# Nanobody design against calpastatin

The target is calpastatin, possibly a single domain of it: MSDRHDLQRFVSAQETVWQQVIAELRSGHKRTHWMWFVFPQLQGLGHSAMARRYAISGLDEATAYLEHELLGSRLKTCCEIVNSLEGASVAQVFGHPDDLKFHSSMTLFAHVAGEQSPYQAALIKYFNGQEDAQTLRLLKQ

The starting nanobody, numbered sequentially along its chain: EVQLVESGGGLVQAGGSLRLSCVASGITLEDNYNAWYRQPPGNERDWVATINNDKTYYADSVKGRFTVSRDNAKNTLYLQMNSLEPEDTATYYCWDYDNNIWGQGTLVTVSS

Co-folded model of the target and the binder:
């Protein structure tokens, strides 16, 4: 079966930085620049070359991402680390504007994975259960 | 070559105003997050303001006094700083999120 969404783009991008991503998340402070391809967001939220390259095209691709053996497990792992942090706001962990990107990403994947997912847990812990309004608007179009 | 070049810093009395500029070359600022950060003497860089398309965001310490804007035709990011306070003394840096490119900074000194 070919990779109809080109999920390989995420695999390749993550391969070069994966250990750094995990170390930074465990420390509770993102320091290097990897947000687009570790916490992907829905298409239409950014228009730069990087934003378009790593945008998720819709619910079909988001589902495929979560079902991907490597990418799905990695997203779950990253999200669970963030959910385990004590005493930090999302702004302290990710900085601006990556805090906004985390919100949009967790909204997208919670929409696919459901209320018992770590992505929903992130929305509850860091955003009072509120979904990202821009992501919801784009999903309804 | 990709560069961000800040200008417009200087010495200003408390209560005064300055307008900082950041000209981008080699990249296009449009459709991206662009931000101003500042580094007070002896301290870490602090976020000041961000613009993405027509949305703007401000740190609480500058809200109501500073305005970030972008002129896409000139590929230039601006920070209008009003009602300046001595606490605003810092080196101000512009930042392009997608390319992770920082300018060299421009020093703003606010005298009491």
């Amino acid at each position: 079966m070919s990779d109809r969404h080109d999920l390989q783009r995420f695999v390749s991008a993550q391969e070069t930085v994966w250990q750094q991503v995990i170390a930074e998340l465990r420390s509770g402070h993102k320091r290097t620049h990897w947000m687009w391809f570790v916490f992907p967001q829905l298409q239409g939220l950014g228009h730069s070359a990087m934003a378009r390259r790593y945008a998720i095209s819709g619910l079909d691709e988001a589902t495929a991402y979560l079902e991907h053996e490597l990418l799905g497990s990695r997203l779950k792992t990253c999200c669970e680390i963030v959910n385990s942090l004590e005493g930090a706001s999302v702004a302290q962990v990710f900085g601006h504007p990556d805090d906004l990107k985390f919100h949009s990403s967790m909204t997208l994947f919670a929409h696919v994975a459901g209320e018992q997912s770590p992505y929903q847990a992130a929305l509850i812990k860091y955003f009072n259960g509120q979904e990202d309004a821009q992501t919801l608007r784009l999903l309804k179009q | 070559e990709v560069q961000l070049v800040e200008s417009g810093g200087g010495l200003v009395q408390a209560g005064g105003s300055l307008r900082l500029s950041c000209v981008a070359s080699g990249i296009t600022l449009e459709d991206n997050y662009n931000a101003w950060y500042r580094q007070p003497p002896g301290n870490e860089r602090d976020w000041v303001a961000t613009i993405n398309n027509d949305k703007t965001y401000y740190a609480d310490s500058v809200k109501g006094r500073f305005t970030v804007s972008r002129d896409n035709a000139k590929n230039t990011l601006y920070l209008q700083m009003n009602s300046l306070e001595p606490e605003d003394t810092a080196t101000y840096y512009c930042w392009d999120y997608d390319n992770n490119i920082w300018g060299q900074g421009t020093l703003v000194t606010v005298s009491s």

All structures and outcomes here come from computer modelling, not from measurement.

## Step 1: T50S

What happens when the binder's T50, in CDR2, becomes serine? The variant is predicted to bind more tightly and becomes the running best. Threonine packs against and hydrogen bonds to target H96, whereas serine only grazes it, and binder N53 gains a contact with target H47. Removing the methyl group may let the surrounding residues settle better.

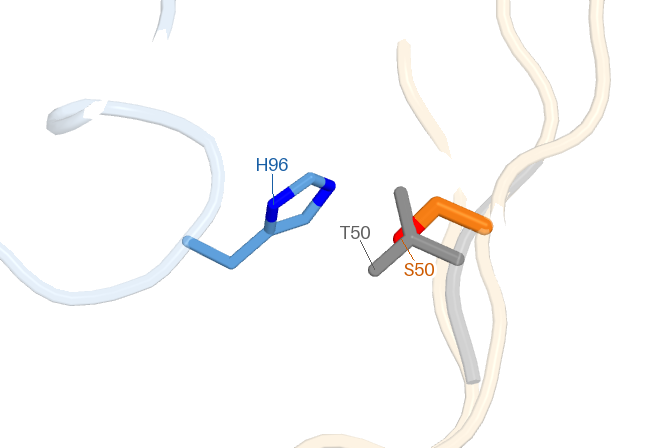
T50S beside target H96, with the old side chain gray, the new one orange and target residues blue. In every panel, a dashed line is a polar contact in that particular model; the text goes by what most predictions agree on, which may be fewer bonds.

## Step 2: S50N

How does asparagine fare at the same position? It scores far below the running best, with no reliable binding pose, so S50 stays. Together with step 1, this suggests that space beside target H96 is limited and the smallest of these side chains fits best.

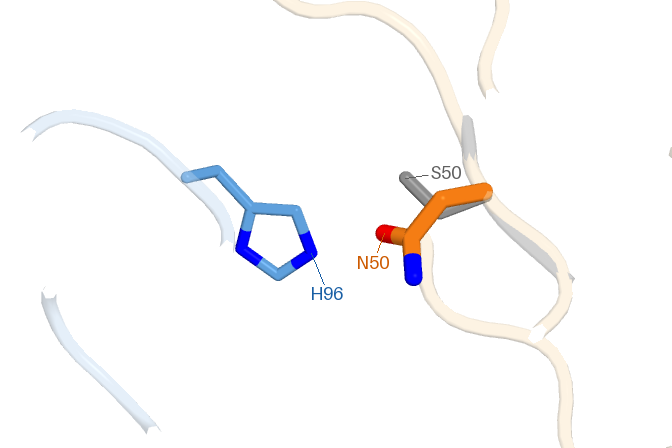
S50N overlaid on the earlier pose, near target H96.

## Step 3: N32K

What does lysine do in place of N32 in CDR1? This replacement is predicted to be strongly deleterious and is dropped. Asparagine only brushes target S48, so its contacts do not explain why the variant has no convincing pose. Lysine's length or charge might disturb the loop.

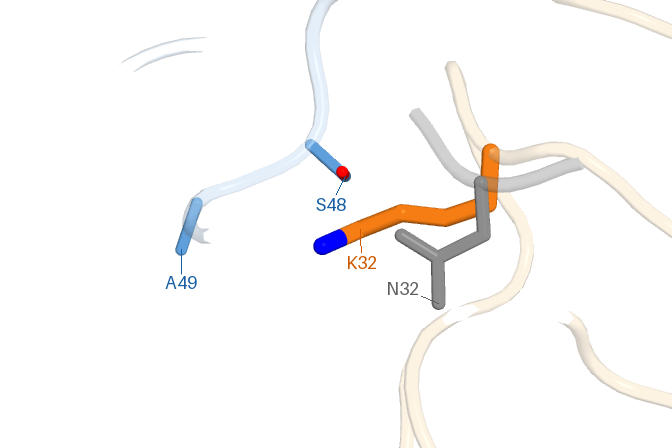
N32K overlaid on the earlier pose, near target S48 and A49.

## Step 4: D31T

And if the neighbouring D31 becomes threonine? Predicted binding is much weaker, so D31 remains. Aspartate rests against target H47, and its backbone hydrogen bonds to that of target S48. Threonine could in principle keep that bond, yet the model cannot place the variant confidently.

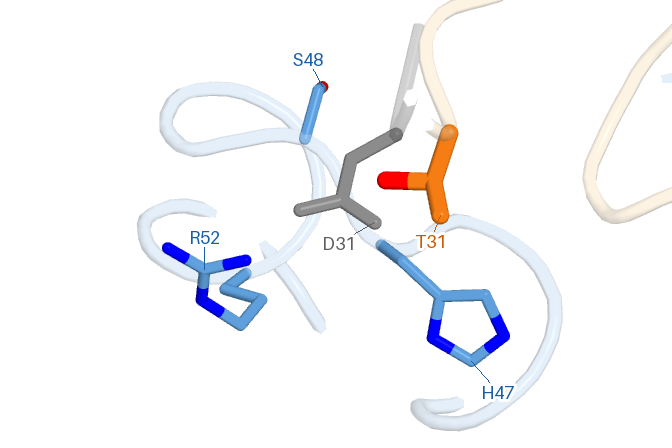
D31T overlaid on the earlier pose, near target H47, S48 and R52.

## Step 5: N100H

What follows from histidine at N100 in CDR3? The variant scores far below the running best and is set aside. Asparagine lies against target H33, while histidine yields no dependable pose. Its bulkier ring may be hard to accommodate there.

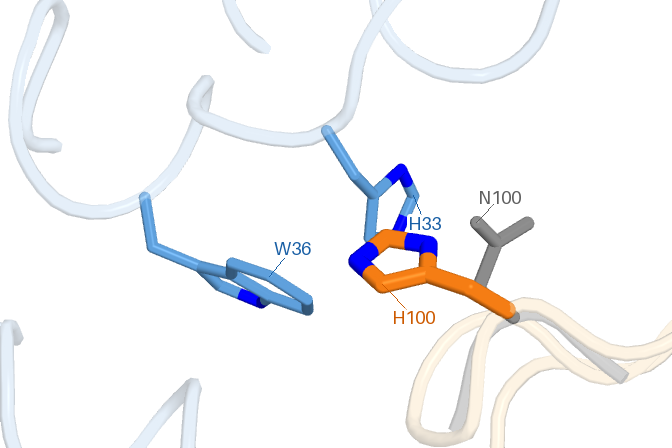
N100H overlaid on the earlier pose, near target H33 and W36.

## Step 6: Y97T

How does the design respond when Y97 in CDR3 becomes threonine? It is predicted to bind much more weakly, and Y97 is kept. Tyrosine nestles among target H33, W36, P97, D98 and K101, hydrogen bonding to target D98 and, through its own backbone, to target H33. The variant has no reliable pose, probably because threonine is too short to span this site.

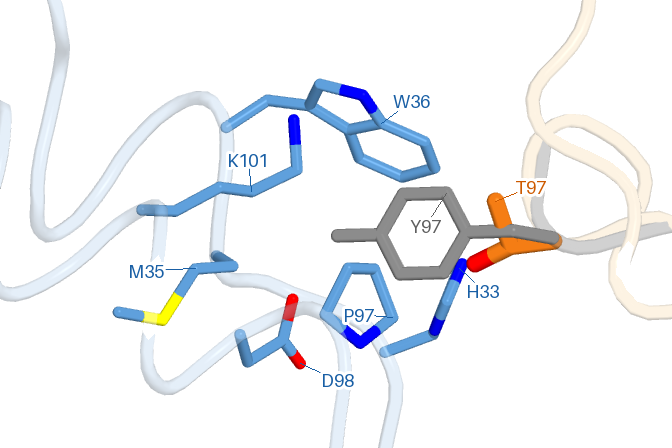
Y97T overlaid on the earlier pose, among target H33, W36, P97, D98 and K101.

## Step 7: Y97G

What about glycine at position 97? This replacement is also predicted to be strongly deleterious, leaving the running best unchanged. No convincing pose emerges. Glycine gives up all of tyrosine's side-chain packing and may loosen the loop as well.

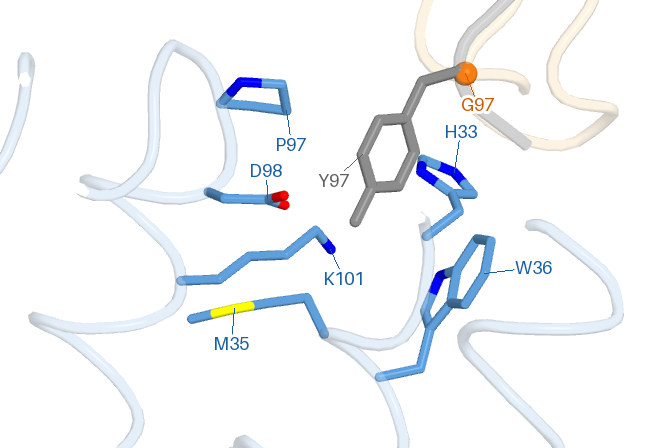
Y97G overlaid on the earlier pose, among target H33, W36, P97, D98 and K101.

## Step 8: Y97R

Where does arginine at position 97 leave the design? It scores far below the tyrosine version, without a dependable pose, and is discarded. Arginine could pair with target D98, but it lacks tyrosine's ring and would bring positive charge near target K101. Length alone seems insufficient.

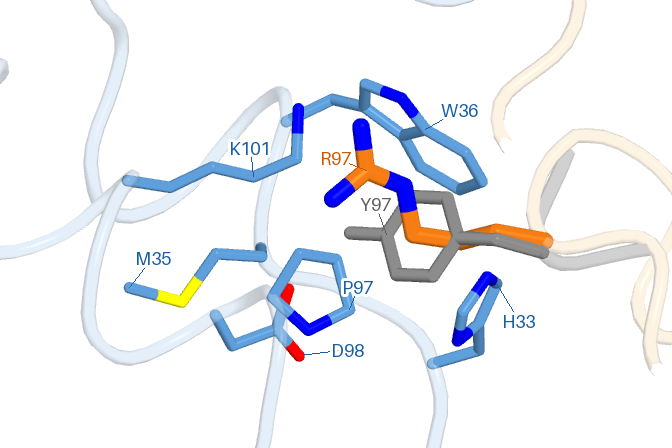
Y97R overlaid on the earlier pose, among target H33, W36, P97, D98 and K101.

## Step 9: D98E

What comes of changing the binder's D98, in CDR3, to glutamate? Binding is predicted to be much weaker, so aspartate stays. It packs against and hydrogen bonds to target S48, whereas glutamate gives no settled pose. The charge is unchanged, which suggests that the side chain's reach matters.

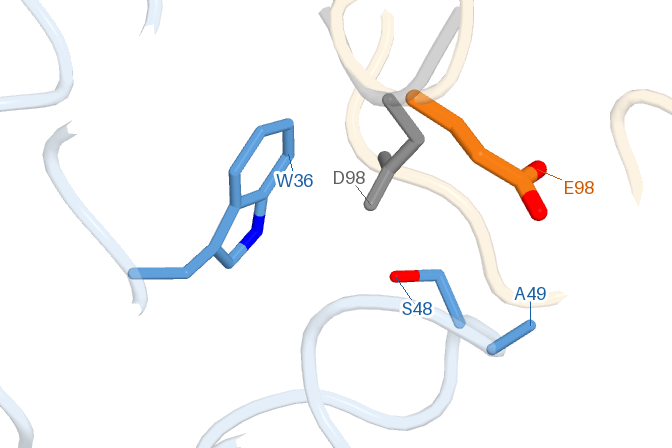
D98E overlaid on the earlier pose, near target W36, S48 and A49.

## Step 10: Y33W

What is the effect of tryptophan at Y33 in CDR1? The replacement is predicted to be beneficial and joins S50 in the running best. Tyrosine packs against target H96 and P97 and hydrogen bonds to H96. Tryptophan loses that bond but keeps the packing and extends it to target L100. Broader cover of this largely nonpolar patch plausibly outweighs the lost bond.

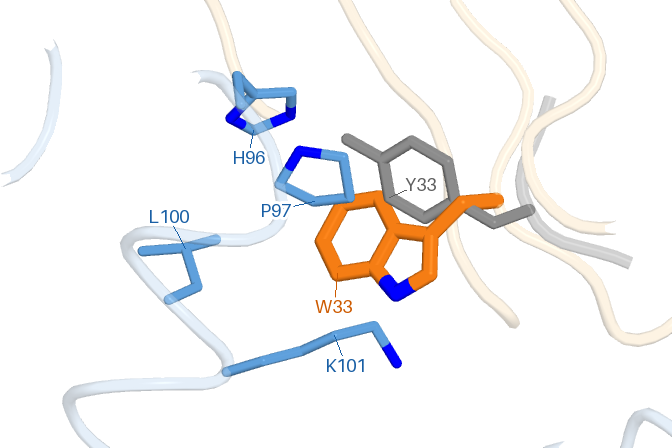
Y33W beside target H96, P97, L100 and K101.

## Step 11: D31V

How does valine do at the binder's position 31? It is predicted to be neutral, and the running best keeps D31. Valine packs against target H47 and S48 without aspartate's backbone hydrogen bond to S48. Elsewhere, binder K55 no longer sits near the like charge of target R137. Negative charge thus appears dispensable at position 31, though the contacts do not explain why the similarly shaped threonine fares so much worse.

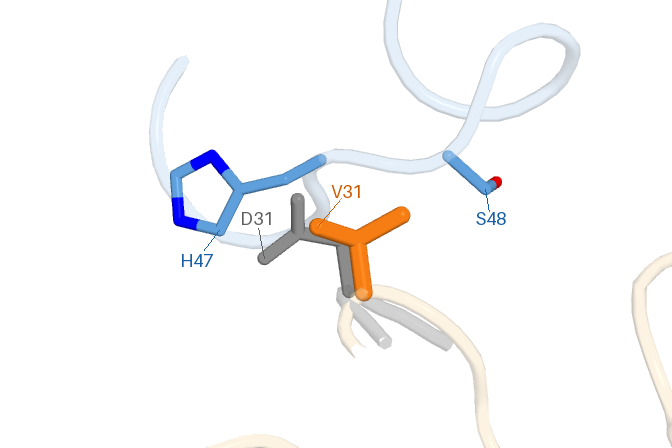
D31V beside target H47 and S48.

## Step 12: Y57R

What happens with arginine in place of Y57 in CDR2? The variant scores far below the running best and is not retained. Tyrosine lies against target H96 and L100 and hydrogen bonds to target Q134, but the arginine variant cannot be placed with confidence. A flexible, charged chain is probably a poor substitute for a flat ring on this surface.

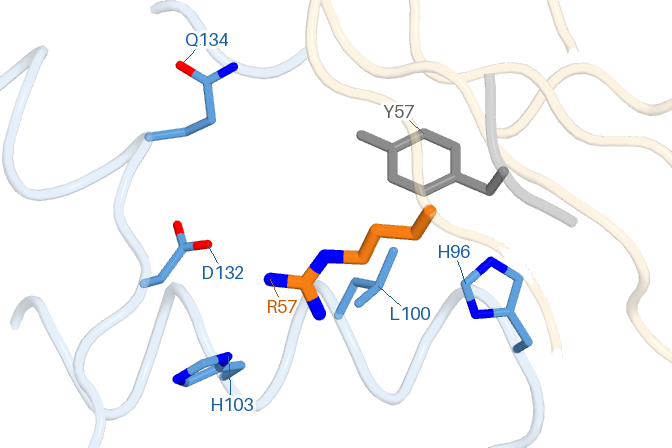
Y57R near target H96, L100, H103, D132 and Q134.

## Step 13: D98L

And leucine at the binder's position 98? This is predicted to be strongly deleterious, so D98 remains. Leucine's side chain cannot make aspartate's hydrogen bond to target S48, and no reliable pose results. Taken with glutamate, this points to a need for a short polar side chain.

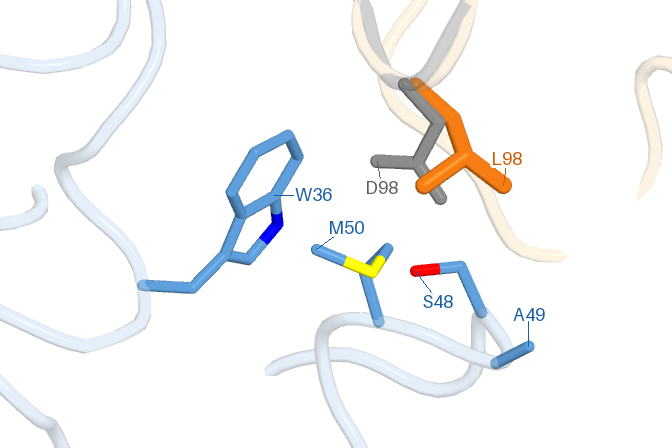
D98L overlaid on the earlier pose, near target W36, S48, A49 and M50.

## Step 14: N52H

What does histidine do at N52 in CDR2? The variant is predicted to bind more tightly and becomes the running best. Asparagine hydrogen bonds to the backbone of target L45, while histidine only skims target L45 and G46. Binder D31 also loses its backbone bond to target S48, and binder K55 moves away from target Q134 and R137.

Less repulsion from R137 might help, but the same relief accompanies a neutral result in step 11. The contacts leave this gain largely unexplained.

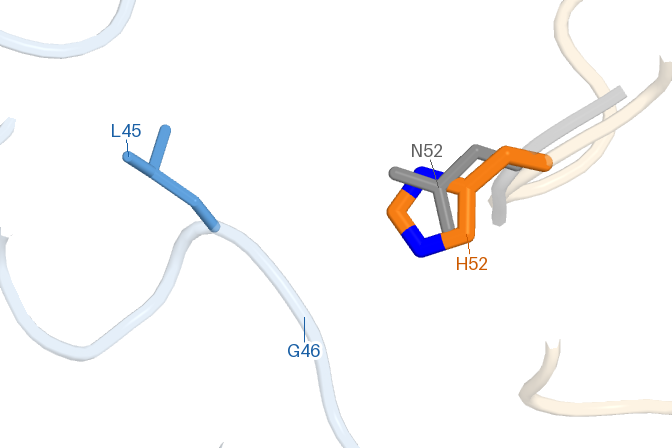
N52H beside target L45 and G46.

## Step 15: Y97W

How does tryptophan compare with the binder's Y97? It scores far below the running best, so tyrosine stays. Tryptophan keeps the same packing partners and the hydrogen bonds to target H33 and D98. However, binder N53 loses its hydrogen bond to the backbone of target L45, and binder D98 loses contact with target W36. The larger ring may shift the binder enough to spoil these other contacts.

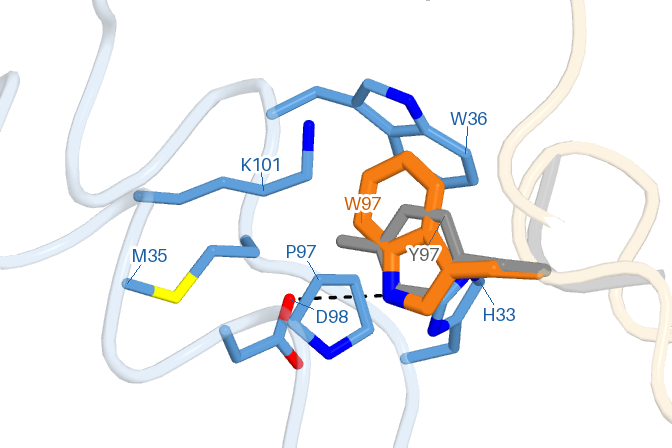
Y97W among target H33, W36, P97, D98 and K101.

## The final design

The best design overall carries T50S, Y33W and N52H. It scores far above the starting nanobody, with a confidently predicted interface.

Its sequence is: EVQLVESGGGLVQAGGSLRLSCVASGITLEDNWNAWYRQPPGNERDWVASIHNDKTYYADSVKGRFTVSRDNAKNTLYLQMNSLEPEDTATYYCWDYDNNIWGQGTLVTVSS

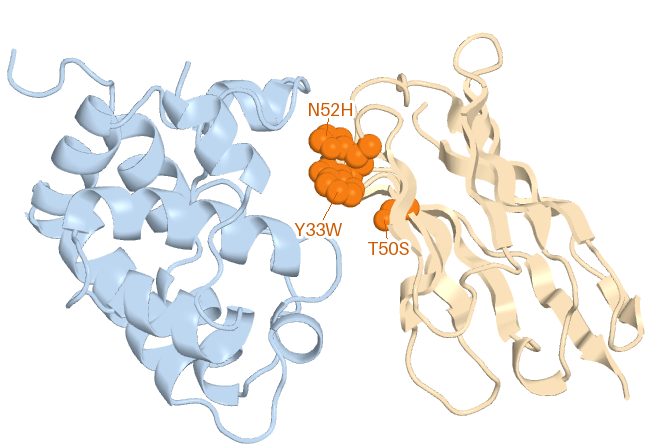
The final complex, with the target pale blue, the binder pale orange and side chains that differ from the start as orange spheres.

## What this target wants from a binder

The predictions favor tyrosine at binder position 97, seated among target H33, W36, P97, D98 and K101. Smaller, charged and larger replacements all score far below it.

Around target H96, P97 and L100, they favor aromatic side chains: tryptophan at binder position 33 and tyrosine rather than arginine at 57. Binder Y37, W47 and W95 also contact this patch, though none is varied here. Position 50 does best with a small serine, which hydrogen bonds to target H96 in the final model.

Short polar side chains suit the neighbouring contacts, with binder D98 at target S48 and binder N100 at target H33. Histidine is preferred to asparagine at binder position 52, while binder N53 hydrogen bonds to the backbone of target L45. Binder position 31 accepts aspartate or valine.

The predictions argue against threonine at binder position 31, lysine at 32, asparagine at 50, glutamate or leucine at 98, and histidine at 100. Extra bulk appears to pay where it reaches more target surface, as W33 does, but can be costly where the existing side chain already fits.